Heavy- and light-chain substitutions against a GIY-YIG nuclease family protein

The starting design is an antibody Fv, a paired heavy-chain and light-chain variable domain, posed against a bacterial GIY-YIG nuclease family protein. Each sequence is numbered straight through from its first residue, so the numbers don't follow an antibody numbering scheme.

Target sequence: MFYVYVIYSKKFDKIYIGQTMDLEIRLEEHNDGLSNYTKKFIPWELVYSEKADTRSDALRREKQLKSSRGRSFIWNDIIGKDKY

Starting design, heavy chain then light chain: VH: QVQLKESGPGLVAPSQSLSITCTVSGFSLTRKSVNWIRQPPGKGLEWLGMIRYDGDTNYNSALKSRLSITKDNSKSQVFLKMNSLQTDDTARYYCARGLLIFRRPSPPGYWGQGTLVTVSA VL: DIQMTQTTSSLSASLGDRVTISCRASHDIRNYLNWYQQKPDGTLKLLIYYANIDRSGVPSRFSGSGSGTDYSLTISNLEQEDVATYFCQQARNYPPTFGGGTKLEIK

Predicted starting complex, target first:
């Protein structure tokens, strides 16, 4: 089972889009500073995730979310609508 | 290995205050949130409040005037204080670690066994 | 506050059955919904979060579904160890409120 996910750094107003087989472990790694890009913007919060049955499906969905339309969805519909 | 354990007084008289200590291990209180939840006998779960990794707190508005949640990061302890107890405050009290850092309330992913508190004259 | 309703308070089923437990929110919770299992001894365990993400170590026979205000937990191939009370909880807004629970028994 694969997960396509989006994390948000409220402190730095940044997003990161990825995919993983173990969402809990991967998010701990980001917040532990074990990834070059994401260590700069700790802390990270999970704001979106979805299941994918295969690695190929997960890569396809990750690419779609990284597109202009996908990023617009994340910023407007996920982050923008759910502001506290 | 993540563990949480509640330690409380067991029996408390009405109008007195409740103090429960949650002792944690396997993680740092500077990196995770801790929630307090209670369950009256034979009833459902009620979220009481939480303390975030950075010390910020959030309380159930129905109980906010009587609740205080604090922590000591160096001792790995979280404290629940509830004032003005009545018999309907009889419940099993749980502490639970938030699963991940979430923009919203983090799901309690690791639970203590709970401690029963009985409020009786 | 967002109210969570589990209209079925208790449910009886046979070993090997497929059961579905329902949960309804008073407001759209945008998949910010968690499922918990409470064993008869009081032990609590997070099964599913964000409506359908399986918690690590949870058997694959447990699955979550739904959107908007209507959510479900499905248990396939029911086993004796699944005797428990199941609670939903919304996590869209503070306070993160629980449903009233659904007690599952094996007949």
């Amino acid at each position: 089972m694969f997960y396509v996910y989006v994390i948000y750094s409220k402190k730095f107003d940044k997003i990161y889009i990825g995919q993983t087989m173990d969402l809990e472990i991967r998010l701990e790694e980001h917040n532990d500073g074990l990834s070059n890009y994401t260590k700069k913007f700790i802390p990270w919060e999970l704001v979106y995730s979805e299941k994918a049955d295969t690695r190929s499906d997960a890569l396809r969905r990750e690419k779609q979310l990284k597109s202009s339309r996908g990023r617009s969805f994340i910023w407007n519909d996920i982050i923008g609508k759910d502001k506290y | 290995q993540v563990q949480l354990k509640e330690s409380g007084p067991g029996l408390v008289a009405p109008s007195q205050s409740l103090s429960i200590t949650c002792t944690v291990s396997g993680f740092s209180l500077t990196r995770k949130s801790v929630n307090w939840i209670r369950q009256p006998p034979g009833k459902g779960l009620e979220w009481l409040g939480m303390i975030r990794y950075d010390g910020d707190t959030n309380y159930n508005s129905a109980l906010k005037s009587r609740l205080s949640i604090t922590k000591d990061n160096s001792k790995s302890q979280v404290f629940l204080k509830m004032n003005s107890l009545q018999t309907d405050d009889t419940a099993r009290y749980y502490c639970a670690r938030g699963l991940l850092i979430f923009r919203r309330p983090s799901p309690p992913g690791y639970w203590g066994q709970g401690t029963l508190v009985t409020v009786s004259a | 506050d967002i109210q969570m309703t589990q209209t079925t308070s208790s449910l009886s089923a046979s070993l090997g059955d497929r059961v579905t437990i329902s949960c309804r929110a008073s407001h759209d919770i945008r998949n910010y919904l968690n499922w918990y299992q409470q064993k008869p001894d009081g032990t609590l365990k997070l099964l599913i979060y964000y409506a359908n993400i399986d918690r690590s170590g949870v058997p694959s026979r447990f699955s979550g579904s739904g959107s908007g205000t209507d959510y479900s937990l499905t248990i396939s191939n029911l086993e004796q160890e699944d005797v428990a009370t199941y609670f939903c909880q919304q996590a869209r807004n503070y306070p993160p409120t629980f449903g009233g629970g659904t007690k599952l028994e094996i007949k």

Every structure and every ranking described here is computed; none has been measured, and whether any of these designs binds is unknown.

In the starting model, the antibody sits across a target helix carrying Leu23, Glu24, Leu27 and Glu28, and a neighboring strand running from Glu45 to Lys51. Heavy-chain Arg31 and Lys32 form salt bridges with Asp32 and Glu28. The CDR-H3 loop lays Leu99 on Glu24, Leu100 on Leu27, and Ile101 and Phe102 on the start of the strand. On the light chain, CDR-L2 supplies Tyr50 against Ser49, Ile53 against Tyr3 and Leu23, and two salt bridges: Asp54 with Lys51 and Arg55 with Glu24. Several arginines gather near Asp82, toward the target's C-terminal end. This design is the first running best.

The first variant combines two light-chain substitutions, Y32H + Y49S. Tyr32, in CDR-L1, hydrogen-bonds through its side chain to Asp82 and to the backbone of Val47. Tyr49, a framework residue beside CDR-L2, makes only light contact with Leu23 and Glu24. The variant ranks worse, and the starting design is kept. The model finds no dependable placement for either new residue. Both changes remove a large phenol ring, a plausible cause, though the pair can't be separated.

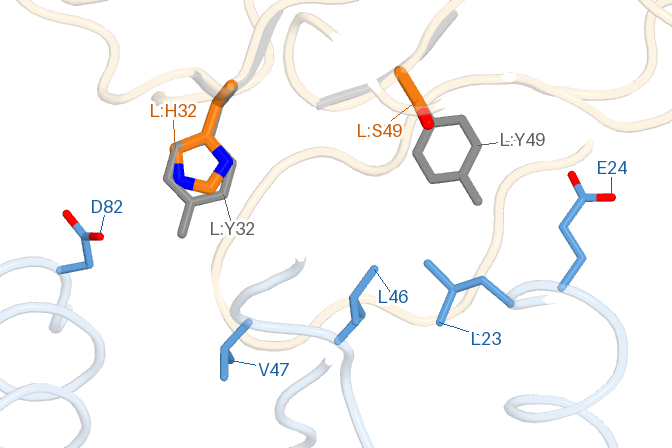
Light-chain Y32H + Y49S laid onto the earlier pose, with old side chains gray, new ones orange and target residues, including Glu24, Val47 and Asp82, blue. The close-ups each come from a single predicted structure, whose polar contacts are dashed; the text counts only contacts that most of the models share.

Next comes light-chain D54E, in CDR-L2, where Asp54 forms a salt bridge with Lys51. The variant ranks level with the running best, which stays unchanged. Glu54 keeps the salt bridge, as might be expected when the negative charge is retained. Two hydrogen bonds to Asp82 disappear elsewhere, without visible effect on the ranking.

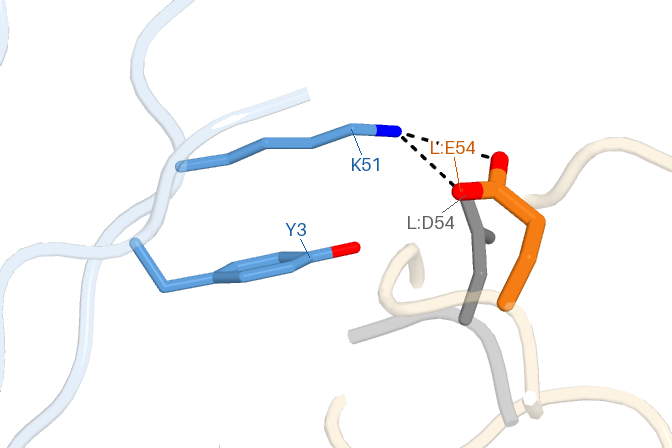
Light-chain D54E, shown with target residues Tyr3 and Lys51.

Heavy-chain I101H + light-chain R55Y alters both chains. Ile101, in CDR-H3, packs on Glu45 and shares a backbone-to-backbone hydrogen bond with Leu46; Arg55, in CDR-L2, forms a salt bridge with Glu24. The modelled interface deteriorates badly, so neither substitution is carried forward. The new residues have no trustworthy position. Losing a greasy side chain and a positive charge together probably hurts, but the share of each is unknown.

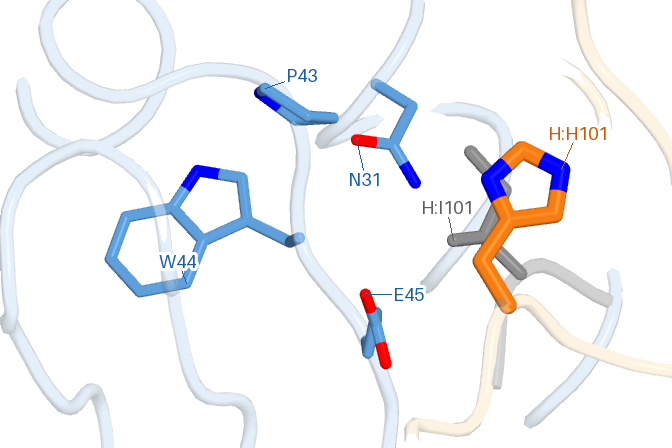
Heavy-chain I101H, shown with target residues Asn31, Pro43, Trp44 and Glu45.

Heavy-chain R104K + light-chain R30V tests two arginines that both form salt bridges with Asp82. Arg104, in CDR-H3, also packs on Tyr84, while Arg30, in CDR-L1, reaches the backbone of Asp77. The outcome is about even, and the starting design remains the running best. Lys104 keeps the salt bridge with Asp82, consistent with its positive charge, and adds a hydrogen bond to the backbone of Lys83. Val30 has no lasting contact.

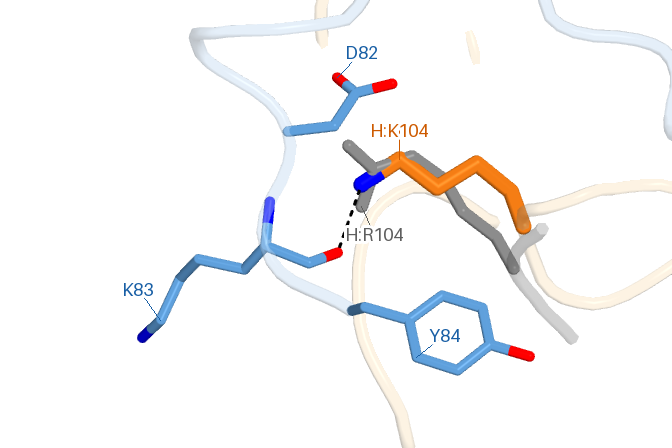
Heavy-chain R104K, shown with target residues Asp82, Lys83 and Tyr84.

Heavy-chain R52K + light-chain R30S returns to Arg30, with its links to Asp77 and Asp82, and adds a CDR-H2 residue, Arg52, that has no lasting target contact. Again the variant is on a par with the running best, which is retained. Lys52 is as idle as Arg52, and Ser30 touches nothing consistently. Arg30's contacts therefore seem to add little in this pose.

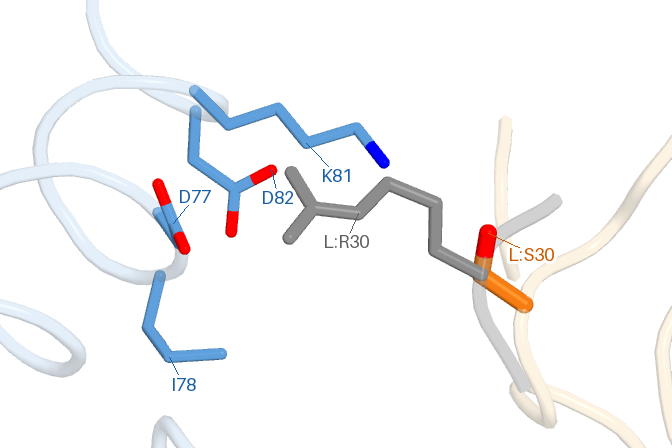
Light-chain R30S, shown with target residues Asp77, Ile78, Lys81 and Asp82.

In heavy-chain Y53S + light-chain Y94W, Tyr53 of CDR-H2 just grazes Pro43, and Tyr94 of CDR-L3 has no stable target contact. The ranking hardly moves, and the running best stands. Neither Ser53 nor Trp94 gains a lasting contact, so both positions appear to lie at the margin of the interface.

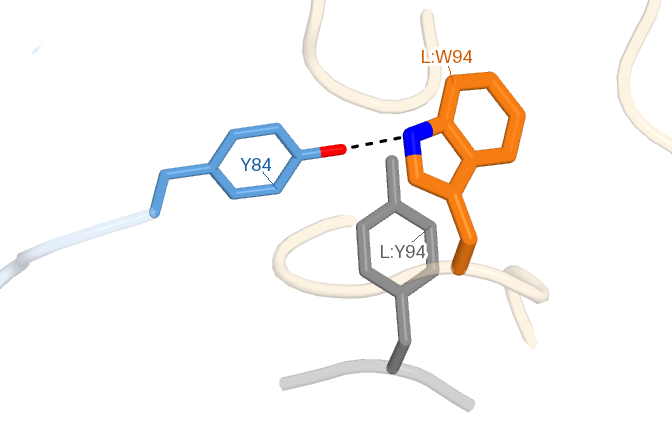
Light-chain Y94W, shown with target residue Tyr84.

Heavy-chain L100E + P105F changes two CDR-H3 positions. Leu100 packs on Leu27; Pro105 makes no steady contact. This variant also ranks about the same, leaving the running best in place. Glu100 now makes only slight contact with Leu27, and Phe105 makes none that lasts. Ile101 picks up packing on Leu27 and Leu46, which may offset the weakened contact at 100 and the loss of Arg104's salt bridge with Asp82.

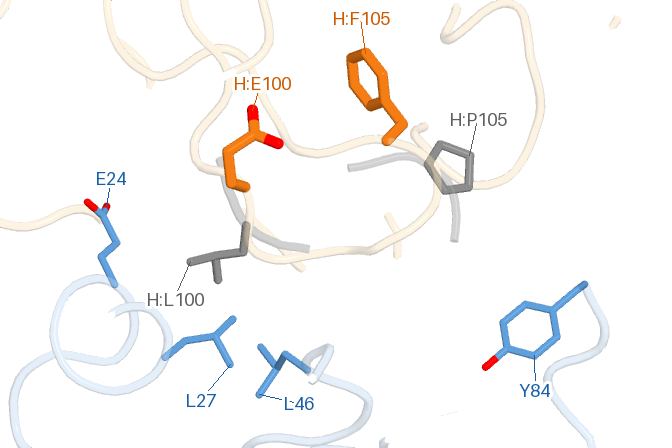
Heavy-chain L100E + P105F, shown with target residues Glu24, Leu27, Leu46 and Tyr84.

Heavy-chain R104N + light-chain R30Y again replaces both arginines that pair with Asp82, this time with uncharged residues. No clear change in rank follows, and both arginines stay in the running best. Neither Asn104 nor Tyr30 holds a steady contact. The Asp82 salt bridges, though present in the starting model, seem dispensable there.

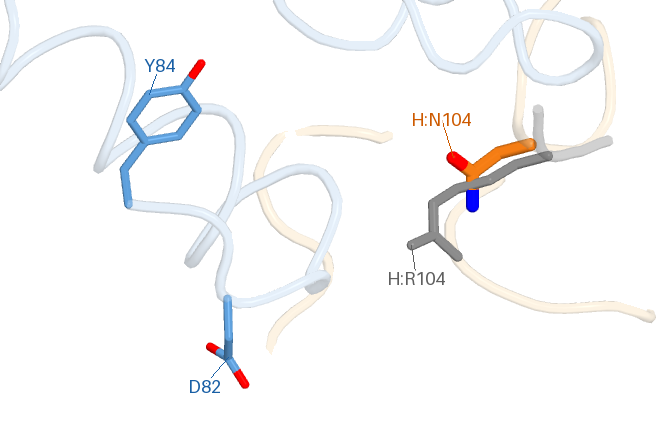
Heavy-chain R104N, shown with target residues Asp82 and Tyr84.

Heavy-chain R103Y + light-chain Y32H pairs a CDR-H3 change with a second look at Tyr32. Arg103 packs on Glu45, Val47, Ile79 and Tyr84, and its side chain hydrogen-bonds to the backbone of Ile79; Tyr32 bonds to Asp82 and the backbone of Val47. The variant ranks worse and is set aside. Neither new residue is placed reliably, so the contacts can't show which change matters more.

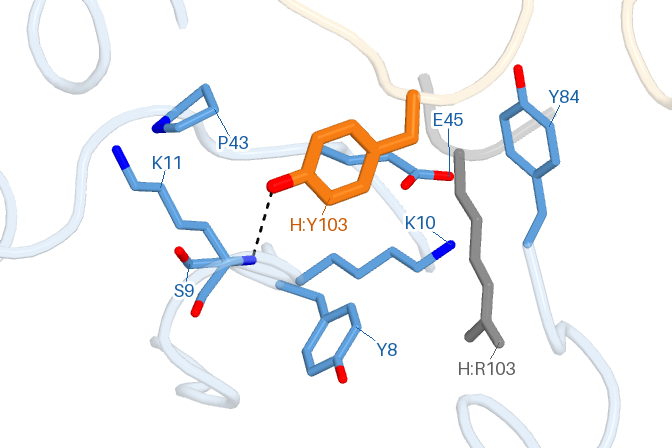
Heavy-chain R103Y, shown with target residues including Lys10, Pro43, Glu45 and Tyr84.

Heavy-chain R31T stands alone. Arg31, in CDR-H1, forms a salt bridge with Asp32. Its removal leaves the ranking essentially unchanged, and the running best keeps Arg31. Thr31 has no lasting contact, as expected for a short, uncharged side chain, so this salt bridge looks like a minor contributor in the starting pose.

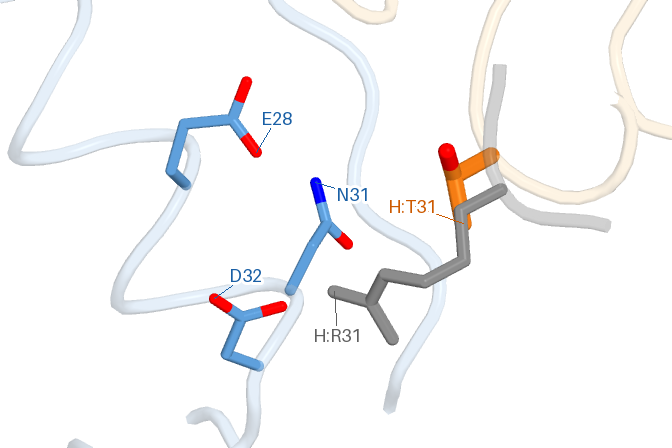
Heavy-chain R31T, shown with target residues Glu28, Asn31 and Asp32.

Heavy-chain R103P + light-chain Y49K revisits two positions: Arg103, with its broad contacts from Glu45 to Tyr84, and Tyr49, lightly touching Leu23 and Glu24. The modelled interface deteriorates, and the starting design is still the one to beat. Neither Pro103 nor Lys49 settles into a reliable position. Proline can't reproduce arginine's charge or reach, but Lys49 may share the blame.

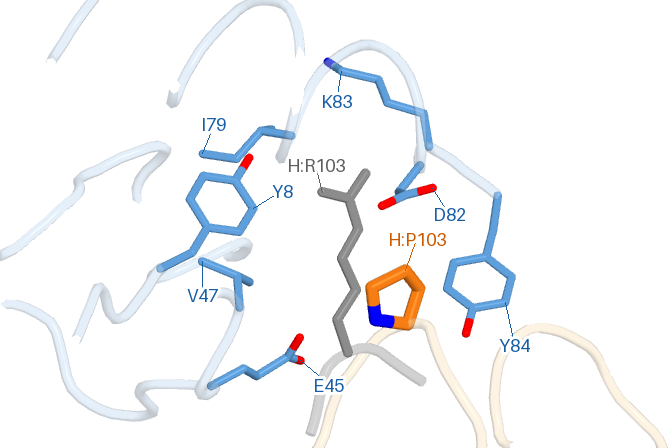
Heavy-chain R103P laid onto the earlier pose, shown with target residues including Glu45, Val47, Ile79 and Tyr84.

Light-chain Y49F changes the same framework residue by itself, starting from Tyr49's slight contact with Leu23 and Glu24. The variant ranks far better and becomes the running best, carrying Phe49 forward. Phe49 now packs on Glu24. Keeping the ring while dropping its polar hydroxyl may suit this spot. Elsewhere, Lys32 gains a salt bridge with Asp32 and Phe102 packs on Glu45, while Asp54 loses its salt bridge with Lys51. These mixed changes don't fully account for so large a gain.

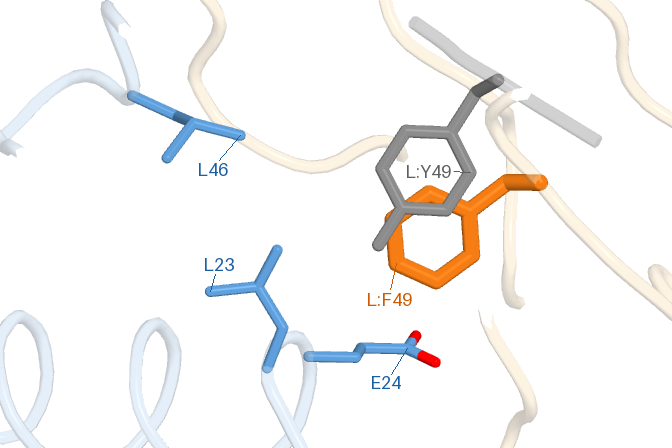
Light-chain Y49F, shown with target residues Leu23, Glu24 and Leu46.

Heavy-chain L99Y + light-chain N52D builds on Phe49. Leu99, in CDR-H3, packs on Glu24; Asn52, in CDR-L2, packs on Lys51 and hydrogen-bonds to it through its own backbone. The result ranks worse, and neither substitution is kept. Yet Tyr99 packs on Glu24 and Glu28 and hydrogen-bonds to Glu24, and Asp52 forms a salt bridge with Lys51. Asp54 loses a backbone hydrogen bond to Tyr3, but the contacts as a whole don't explain the decline.

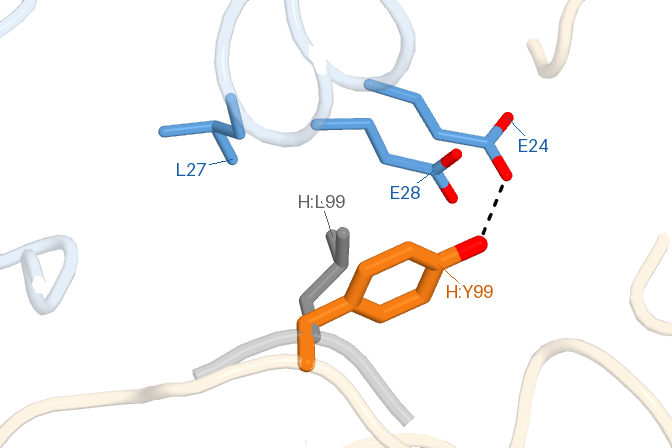
Heavy-chain L99Y, shown with target residues Glu24, Leu27 and Glu28.

Heavy-chain L100F + R103W enlarges two CDR-H3 side chains. In the current pose, Leu100 packs on Trp44 and Glu45 and shares a backbone-to-backbone hydrogen bond with Leu46, while Arg103 only brushes Glu45, Ile79 and Asp82. The modelled interface improves, and both substitutions join Phe49 in the running best. Phe100 packs on Glu24, Leu27 and Glu28; Trp103 packs on Lys10 and Glu45. Larger aromatic surfaces probably help, though the two can't be credited separately.

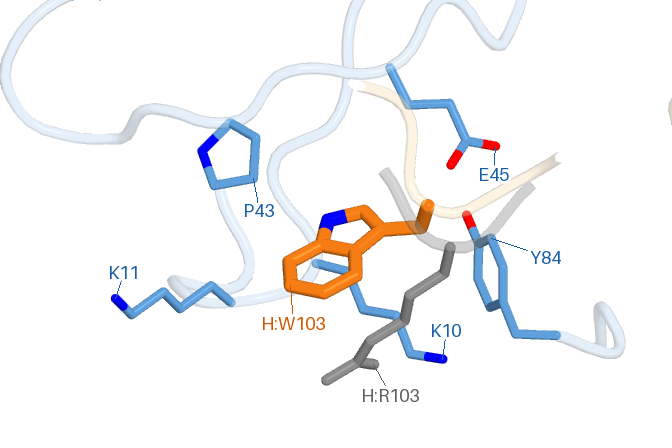
Heavy-chain R103W, with the old binder laid onto the new pose, shown with target residues including Lys10, Pro43, Glu45 and Tyr84.

Heavy-chain L99F + light-chain D54Y tries an aromatic residue at each site. Leu99 packs on Glu24, and Asp54 hydrogen-bonds to Tyr3 through its backbone. The variant ranks far worse, so Leu99 and Asp54 remain. Phe99 packs on Glu24 and Glu28, and Tyr54 contacts Lys51, but Phe100 loses its packing on Glu24 and Asn52 its hydrogen bond to Lys51. Giving up Asp54's negative charge near Lys51 may contribute; the pair leaves that unresolved.

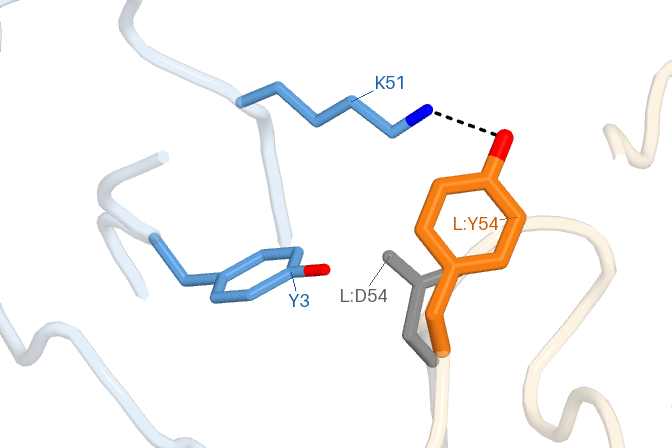
Light-chain D54Y, shown with target residues Tyr3 and Lys51.

Heavy-chain F100Q acts alone on Phe100, which packs on Glu24, Leu27 and Glu28. The variant ranks worse, and Phe100 is retained. Gln100 drops that packing and makes a hydrogen bond to Asn31 through its backbone. A polar side chain probably can't replace the ring's nonpolar contact with Leu27.

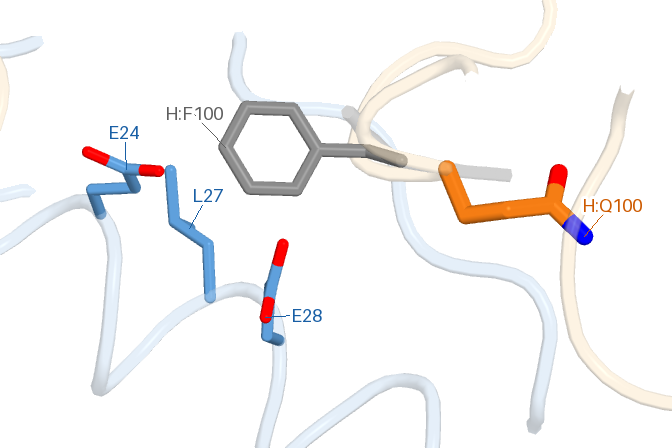
Heavy-chain F100Q, shown with target residues Glu24, Leu27 and Glu28.

Heavy-chain R104H changes an arginine whose role has shifted with the pose: Arg104 now forms salt bridges with both Glu45 and Asp82, and also packs on Glu45. The modelled interface deteriorates, and Arg104 stays. His104 has no lasting contact, and light-chain Arg30 loses its salt bridge with Asp82. Histidine carries positive charge less dependably than arginine, a likely reason here, even though uncharged Asn104 was tolerated in the starting pose.

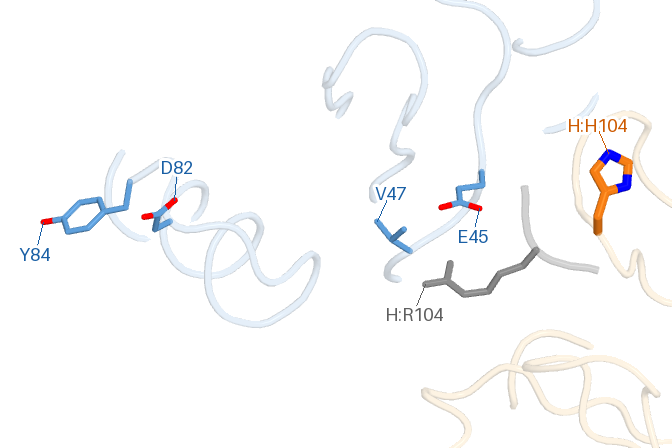
Heavy-chain R104H, shown with target residues Glu45, Val47, Asp82 and Tyr84.

Light-chain Y32R + Y50W changes two residues facing the strand. Tyr32's side chain hydrogen-bonds to the backbone of Leu46; Tyr50 packs on Leu46, Tyr48 and Ser49 and bonds to the backbone of Val47. The variant ranks better, and both substitutions enter the running best. Arg32 makes only faint contact with Leu46 and Val47, while Trp50 packs on all four residues from Leu46 to Ser49. Tryptophan's larger aromatic surface may help, but Arg32 can't be ruled out as a contributor.

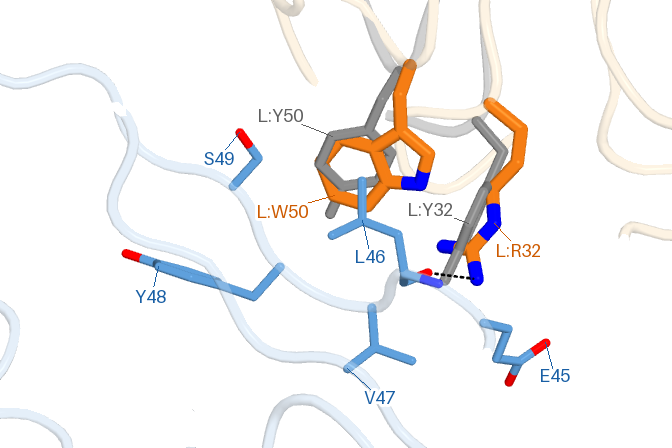
Light-chain Y50W + Y32R, shown with target residues Glu45, Leu46, Val47, Tyr48 and Ser49.

That last variant is the overall best, and it ranks far better than the starting design. It carries heavy-chain L100F + R103W and light-chain Y32R + Y49F + Y50W.

Final design, heavy chain then light chain: VH: QVQLKESGPGLVAPSQSLSITCTVSGFSLTRKSVNWIRQPPGKGLEWLGMIRYDGDTNYNSALKSRLSITKDNSKSQVFLKMNSLQTDDTARYYCARGLFIFWRPSPPGYWGQGTLVTVSA VL: DIQMTQTTSSLSASLGDRVTISCRASHDIRNRLNWYQQKPDGTLKLLIFWANIDRSGVPSRFSGSGSGTDYSLTISNLEQEDVATYFCQQARNYPPTFGGGTKLEIK

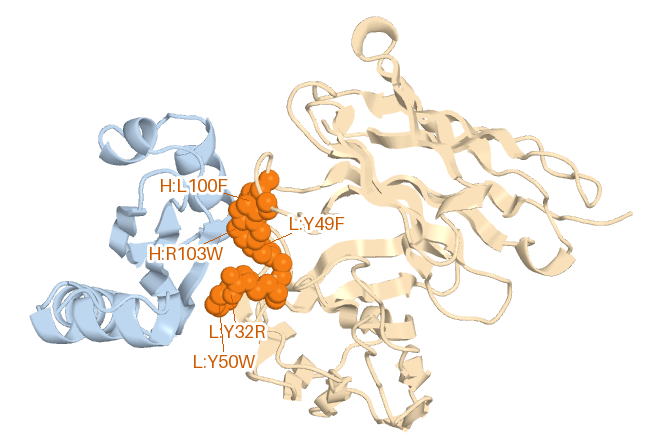
The whole final complex, with the target pale blue, the binder pale orange and the side chains that differ from the start shown as orange spheres.

What this target wants from a binder, as far as these predictions go, is nonpolar and aromatic surface over the helix and strand, framed by well-placed charges. The clearest evidence concerns light-chain position 49, where phenylalanine alone brings a large predicted gain; serine and lysine appear only in pairs that rank worse. At heavy-chain position 100, the predictions favor phenylalanine over glutamine for packing near Leu27. Tryptophan at heavy-chain 103 and light-chain 50 is also favored, but each arrived with a partner.

Around these, the final model keeps Lys32 with Glu28, Arg55 with Glu24, and Asp54 with Lys51. At position 54, glutamate is tolerated in the starting pose, so a negative charge is the cautious choice. Leu99 is best left alone: tyrosine and phenylalanine there both belong to pairs that rank worse, despite added contacts. Arg31 and Arg30 look replaceable in the starting pose, but neither was retested alone later. Arg104 shows why that matters: its replacements are tolerated early, yet histidine is unfavorable once the pose has shifted.

The predictions advise against giving up the ring at light-chain 49 or putting a polar residue at heavy-chain 100 once phenylalanine is there. They also caution against judging a substitution by its number of contacts, since some variants gain contacts and still rank worse.